Nanobody variants against a Tenacibaculum STAS domain protein

We began with a nanobody of 117 residues, modelled against a helix and a neighbouring strand of a STAS domain-containing protein from Tenacibaculum. Nothing was measured in a lab: the structures and the effect of each change were all computed.

The target sequence: MALQITEKNGVFYLHGKINTSTVIPFTTHFEYMITQNKKVTINIDHVIEIDRDGLKAMKKLTYIASENHKVFLIIGYGCKDIYDDFNSSQVA

The starting binder: EVQLVESGGGLVQPGRSLTLSCAASGSISSTDLMGWYRQAPGKQRELVAAIKLRLTSYADSVKGRFTISRDNAKNSIYLQMNSLRPEDTALYYCARFDTSSLEVAYWGQGTQVTVSS

A model of the two together, with the target as the first chain:
């Protein structure tokens, strides 16, 4: 299962996996979305897997947004514990 | 509806460079997500580089050595491969992703790169 993206009311709903097999297209796509918008919000309620590469990619996107005076926001409770742990430690 | 044709592969010595080209038969937009995959013998196909507009991402194994680029006037993308290593030996595929699923919608037929002394 790849990663599917739908947009509703300015939020990008993700379904599937953010892992080694999907991380490069995921990062490239959302980096582009950051260039087009002041705020990019992704909902991970339906993300069933995030591995180390996925966490690295989400941290990279947050950093890129911040460096360009924009916001990359992750909402939802799918794999939230992994994201919260990664974000709180700030260590790759 | 879209055909992707790779070229530029060949046999090269370690440490040398190659540039791969991928020409599309249908229109491609600068905002299309496109990339280069490779498949070494006995291994799974892996994405090595992706591009959307001017934004690029790379697999860790090729960062600093490979560069993906796009020329919209020529309806083409390229992969500049520097400091080639034997482990870069693979069949290289051009790919265009579906905009809503981040899955490959169109594959090229591939071009062989062999890095050997």
């Amino acid at each position: 299962m790849a990663l599917q993206i739908t947009e509703k009311n300015g939020v990008f709903y993700l379904h599937g996996k953010i892992n080694t097999s999907t991380v490069i297209p995921f990062t490239t796509h959302f980096e582009y979305m950051i260039t087009q918008n002041k705020k990019v919000t992704i909902n991970i309620d339906h993300v069933i897997e995030i591995d180390r590469d996925g966490l690295k990619a989400m941290k990279k996107l947050t950093y890129i947004a911040s460096e360009n005076h924009k916001v990359f926001l992750i909402i939802g409770y799918g794999c939230k514990d992994i994201y919260d742990d990664f974000n709180s430690s700030q260590v790759a | 509806e879209v055909q992707l044709v790779e070229s530029g592969g060949g046999l090269v010595q370690p440490g040398r460079s190659l540039t791969l080209s991928c020409a599309a038969s249908g229109s491609i937009s600068s905002t299309d997500l496109m990339g280069w995959y490779r498949q070494a013998p006995g291994k799974q196909r892996e994405l090595v580089a992706a591009i959307k507009l001017r934004l690029t991402s790379y697999a860790d194994s090729v960062k600093g050595r490979f560069t993906i680029s796009r020329d919209n006037a020529k309806n083409s993308i390229y992969l500049q491969m520097n400091s080639l290593r034997p482990e870069d030996t693979a069949l290289y595929y051009c790919a265009r992703f579906d905009t809503s699923s981040l899955e490959v919608a169109y594959w090229g037929q591939g071009t062989q790169v062999t890095v050997s002394s």

Numbering runs sequentially along each chain and follows no antibody scheme. The binder's CDR2 lay along the target helix, with Lys52 against His29 and Tyr32, Leu53 against Tyr32, Leu55 against Glu31 and Tyr32, and Ser57 hydrogen bonded to Thr28. From CDR1, Thr31 met target Tyr32, and Leu33 met Pro25 and Thr28. Framework Leu47 covered target Ile24 and Pro25. In CDR3, Phe97 rested on target Pro25 and Ser101 on Gln4, while Leu102 nestled among Leu3, Ile5, Pro25, Phe26 and His29. This was our first baseline, meaning the best design so far.

The first design combined p.Ser101Lys and p.Leu102Asn in CDR3 and produced looser predicted binding than the baseline. It could not be placed reliably on the target. A polar asparagine probably suited the leucine's largely hydrophobic site poorly, but the lysine may also have contributed.

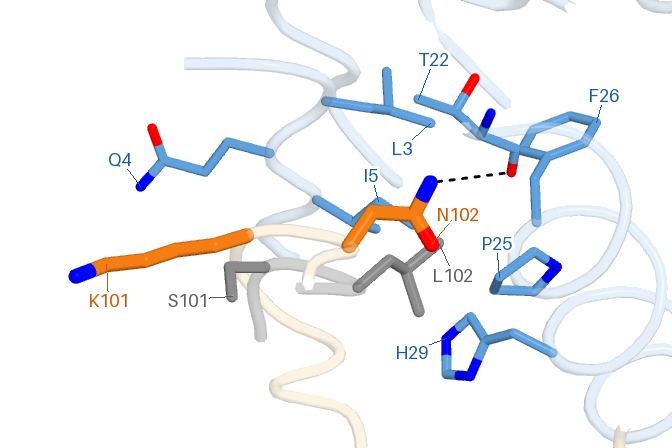
The changes p.Ser101Lys and p.Leu102Asn near target Leu3, Gln4, Ile5 and Phe26, with old side chains gray, new ones orange and target residues blue. In every panel, a dashed line is a polar contact in that particular model; the text follows the consensus of the predictions, so the two can differ.

The predicted affinity conferred by p.Lys52Val in CDR2 trailed that of the baseline. Again the binding position was uncertain. Lysine's long chain had reached target His29 and Tyr32, a span that a short, branched valine presumably could not cover.

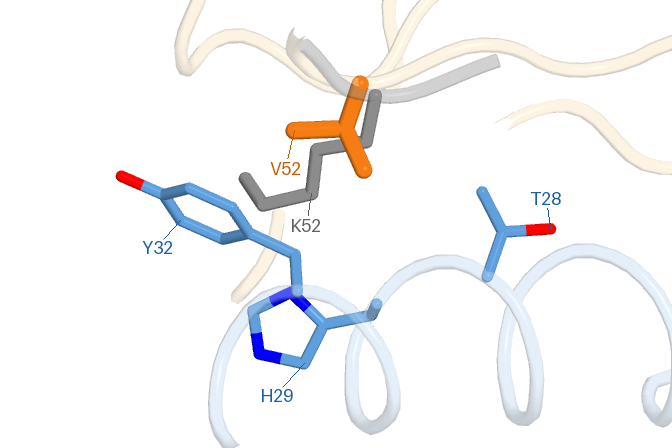
The change p.Lys52Val beside target Thr28, His29 and Tyr32.

When p.Lys52Leu and p.Ser57Phe were introduced together, modelled binding was weakened. No dependable arrangement emerged, so the new contacts were unknown. The lysine was gone, and phenylalanine had no hydroxyl to offer target Thr28 as serine had; either could have mattered.

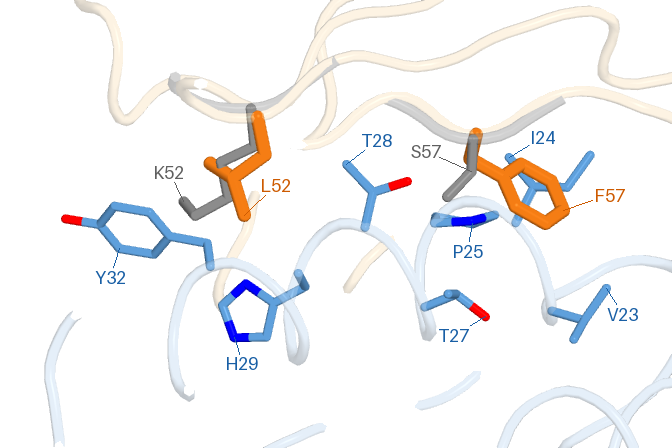
The changes p.Lys52Leu and p.Ser57Phe, laid onto the earlier design's pose, near target Ile24, Thr28, His29 and Tyr32.

After p.Leu53Gly in CDR2, the binder was predicted to hold the target more tightly than the baseline did. Leucine had leaned on target Tyr32, whereas glycine only grazed it, so the contacts did not explain the gain. Perhaps the loop settled more comfortably. This design became the baseline.

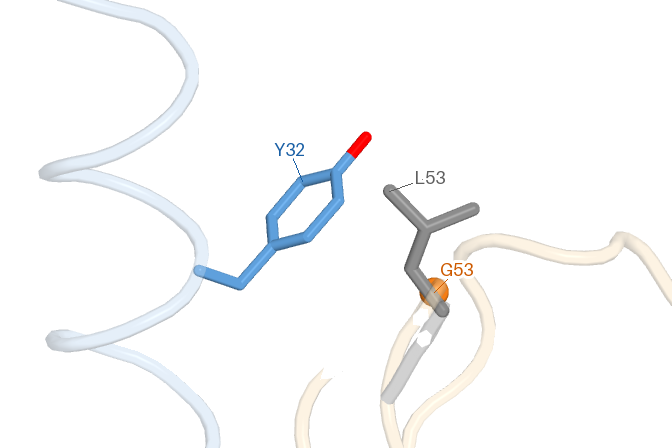
The change p.Leu53Gly beside target Tyr32.

Compared with that baseline, p.Ser57Asn produced far tighter predicted binding. Serine had hydrogen bonded to target Thr28, and asparagine kept that partner while also reaching Glu31 and Lys60. Its longer side chain ends in an amide that both donates and accepts hydrogen bonds, which plausibly suited this patch of hydroxyl, acid and amine. Asn57 was carried forward.

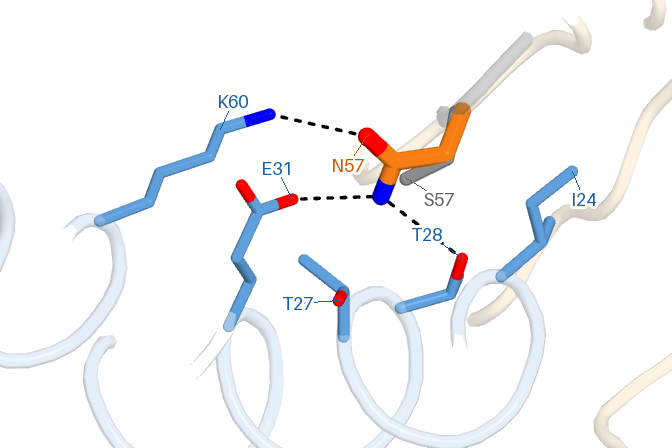
The change p.Ser57Asn among target Thr28, Glu31 and Lys60.

The computed affinity with p.Thr31Asn in CDR1 roughly equalled the baseline's. Both small polar residues lay against target Tyr32. Binder Ser101 lost touch with target Gln4 at no evident cost, and Thr31 stayed.

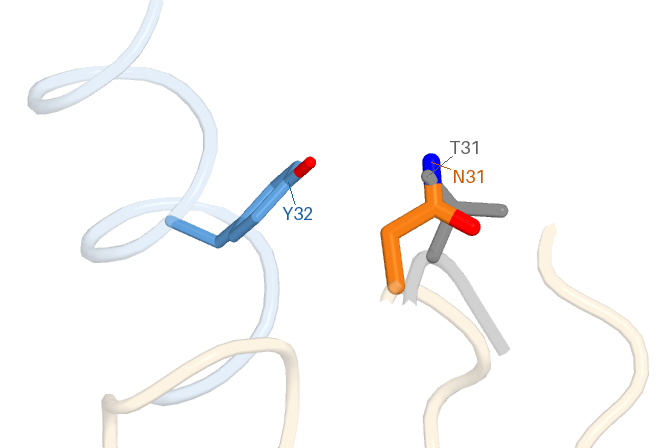
The change p.Thr31Asn beside target Tyr32.

When p.Lys52Ala was introduced, predicted binding was weakened. Alanine still met target Tyr32 but no longer reached His29. Binder Thr99 picked up a contact with that histidine, apparently without making up for the lysine, which we kept.

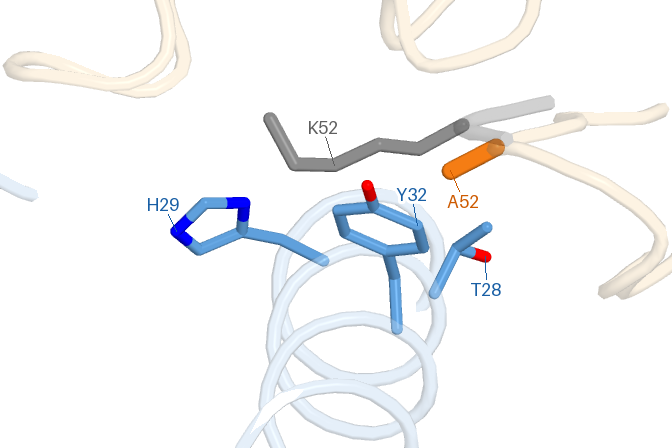
The change p.Lys52Ala with target Thr28, His29 and Tyr32.

After p.Glu103Ser in CDR3, the binder was expected to hold on about as tightly as the baseline. Glutamate had rested on target Ala2 and hydrogen bonded to Gln4, while serine merely brushed Ala2. Binder Ser101 also let go of target Gln4, and Leu102 of Leu3. This suggested that the edge of the interface contributed little. The baseline stood.

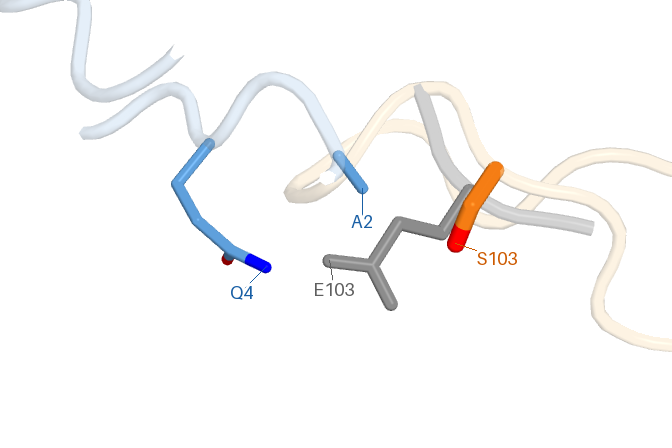
The change p.Glu103Ser near target Ala2 and Gln4.

Together, p.Gly53Tyr and p.Ser101Met produced predicted binding equivalent to the baseline's. Tyrosine made fuller contact with target Tyr32 than glycine had, and methionine took over serine's place against Gln4. The extra bulk brought no net benefit, and neither change was kept.

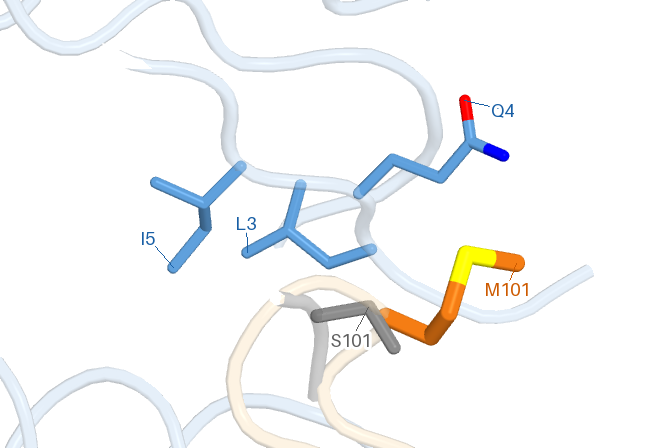
The change p.Ser101Met alongside target Leu3, Gln4 and Ile5.

The modelled affinity conferred by p.Ile51His in CDR2 fell short of the baseline's. Both residues only skimmed target Thr28, so the contacts offered no explanation. A polar ring may have disturbed the nanobody's own packing where isoleucine had fitted. Ile51 remained.

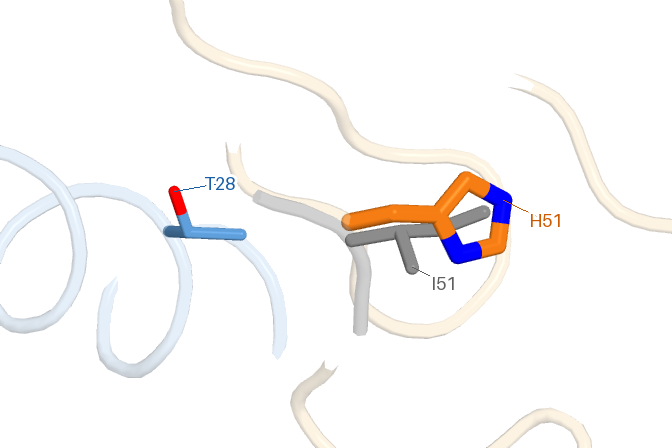
The change p.Ile51His near target Thr28.

When p.Lys52Val was introduced into the baseline carrying Gly53 and Asn57, predicted binding was weakened. This time we could read the contacts: valine sat against target Thr28 and Tyr32 and missed His29, consistent with a problem of reach. Binder Thr99 met His29 instead, and Leu102 lost target Leu3. The change was dropped.

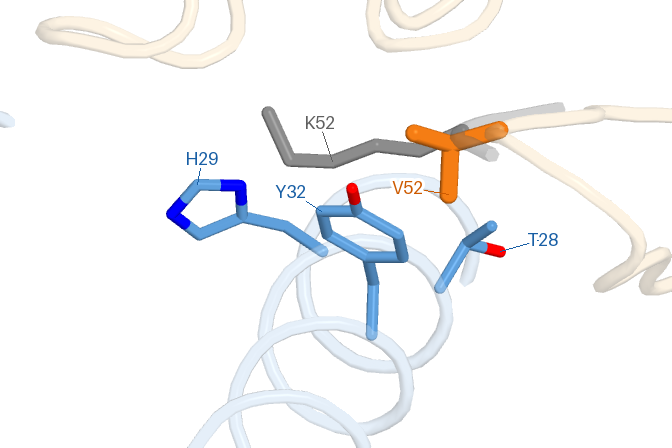
The change p.Lys52Val facing target Thr28, His29 and Tyr32.

After p.Gly53Ser and p.Leu55Val in CDR2, the binder was predicted to grip more tightly than the baseline. Serine settled against target Tyr32, which glycine had hardly reached. Valine kept leucine's contacts with Glu31 and Tyr32 and added Thr28. These compact side chains may have fitted the helix more snugly, though we could not apportion the credit. Both entered the baseline.

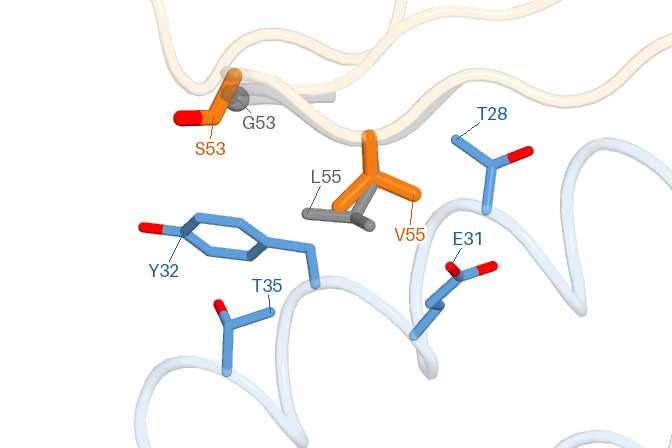
The changes p.Gly53Ser and p.Leu55Val by target Thr28, Glu31, Tyr32 and Thr35.

Against this new baseline, p.Thr31Ile with p.Lys52Ile produced far looser predicted binding. Binder Ile31 retained little of threonine's contact with target Tyr32. Ile52 still met Tyr32 but traded His29 for Thr28, as valine had, and Leu102 slipped off target Leu3. Disturbing CDR1 and CDR2 around the same tyrosine may have compounded the cost. Neither change was retained.

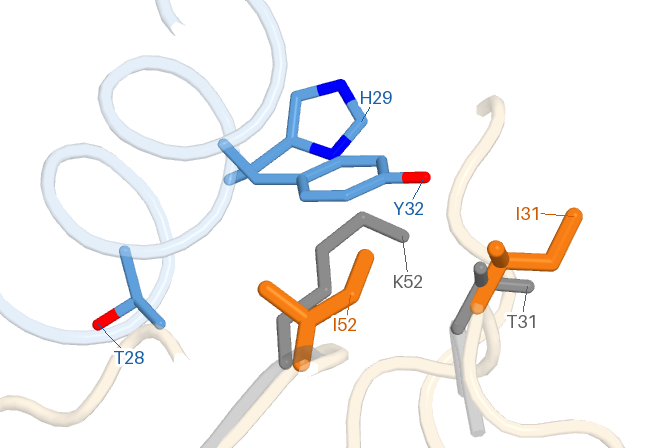
The changes p.Thr31Ile and p.Lys52Ile around target Thr28, His29 and Tyr32.

The expected affinity of the design with p.Lys52Val and p.Ser53Ala lagged behind the baseline's. Alanine preserved serine's contact with target Tyr32, while valine again exchanged His29 for Thr28, and binder Leu102 lost target Leu3. Given its earlier showing alone, valine was the likelier cause. The baseline held.

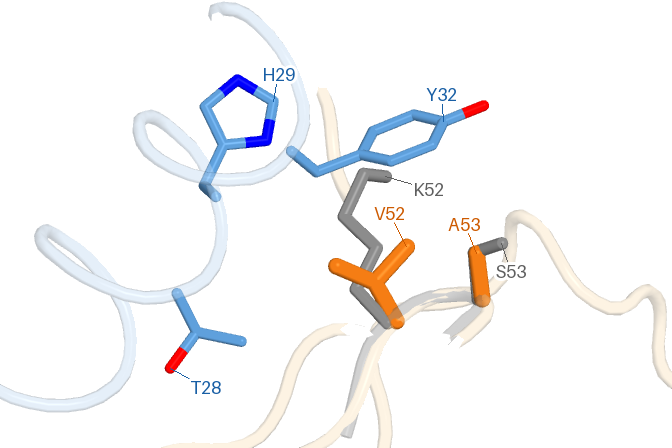
The changes p.Lys52Val and p.Ser53Ala next to target Thr28, His29 and Tyr32.

When p.Ala50His in CDR2 and p.Glu103Ile in CDR3 were introduced, modelled binding was greatly weakened. The variant had no trustworthy placement and was set aside. Ala50 had sat against target Thr28, where a histidine might not fit, and isoleucine could not reproduce glutamate's hydrogen bond to Gln4. Since serine had been tolerated at 103, crowding at 50 seemed plausible, but neither change was tested alone.

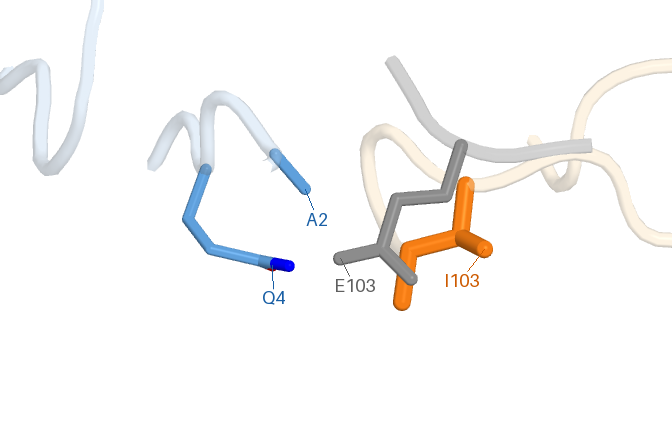
The change p.Glu103Ile, laid onto the earlier design's pose, near target Ala2 and Gln4.

After p.Lys52Ala, now alongside Ser53 and Val55, the binder was predicted to hold on more loosely than the baseline. As before, alanine kept target Tyr32 and lost His29, which binder Thr99 then contacted. The altered loop apparently still depended on the lysine, and it stayed.

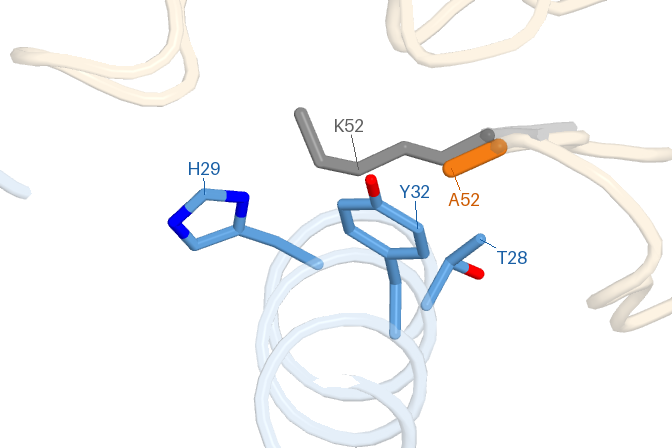
The change p.Lys52Ala opposite target Thr28, His29 and Tyr32.

The change p.Ser53Asp produced computed binding on a par with the baseline's. Aspartate lay against target Tyr32 as serine had, so a negative charge seemed tolerated there without being useful. Ser53 was kept.

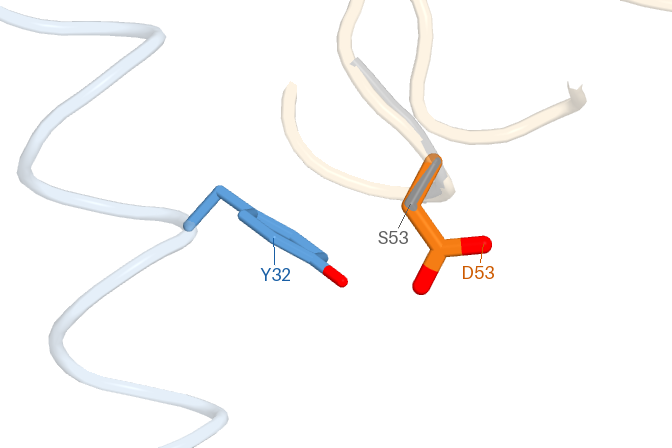
The change p.Ser53Asp beside target Tyr32.

The best design overall therefore carried p.Leu53Ser, p.Leu55Val and p.Ser57Asn relative to the start. Its predicted binding was far stronger, and its confidently modelled interface included a backbone hydrogen bond between binder Leu102 and target Leu3.

Its sequence: EVQLVESGGGLVQPGRSLTLSCAASGSISSTDLMGWYRQAPGKQRELVAAIKSRVTNYADSVKGRFTISRDNAKNSIYLQMNSLRPEDTALYYCARFDTSSLEVAYWGQGTQVTVSS

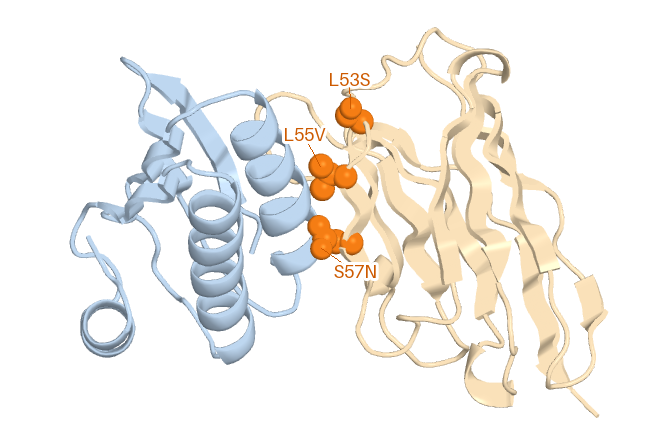
The whole final complex, with the target pale blue, the binder pale orange and the side chains that differ from the start as orange spheres.

So what did this target want from a binder? Above all, the predictions favored asparagine at 57, hydrogen bonding to target Thr28, Glu31 and Lys60, and the long lysine at 52, lying across target His29 and Tyr32. They favored compact serine and valine as a pair at 53 and 55, although 53 accepted varied side chains. In CDR3 they were consistent with keeping a hydrophobic leucine at 102, between the target's strand and helix, while contacts from 101 and 103 to target Gln4 looked dispensable. They argued against alanine or branched hydrophobic residues at 52 and against histidine at 51. Less certainly, because the evidence came from paired changes, they also argued against bulk at 50 and a polar residue at 102.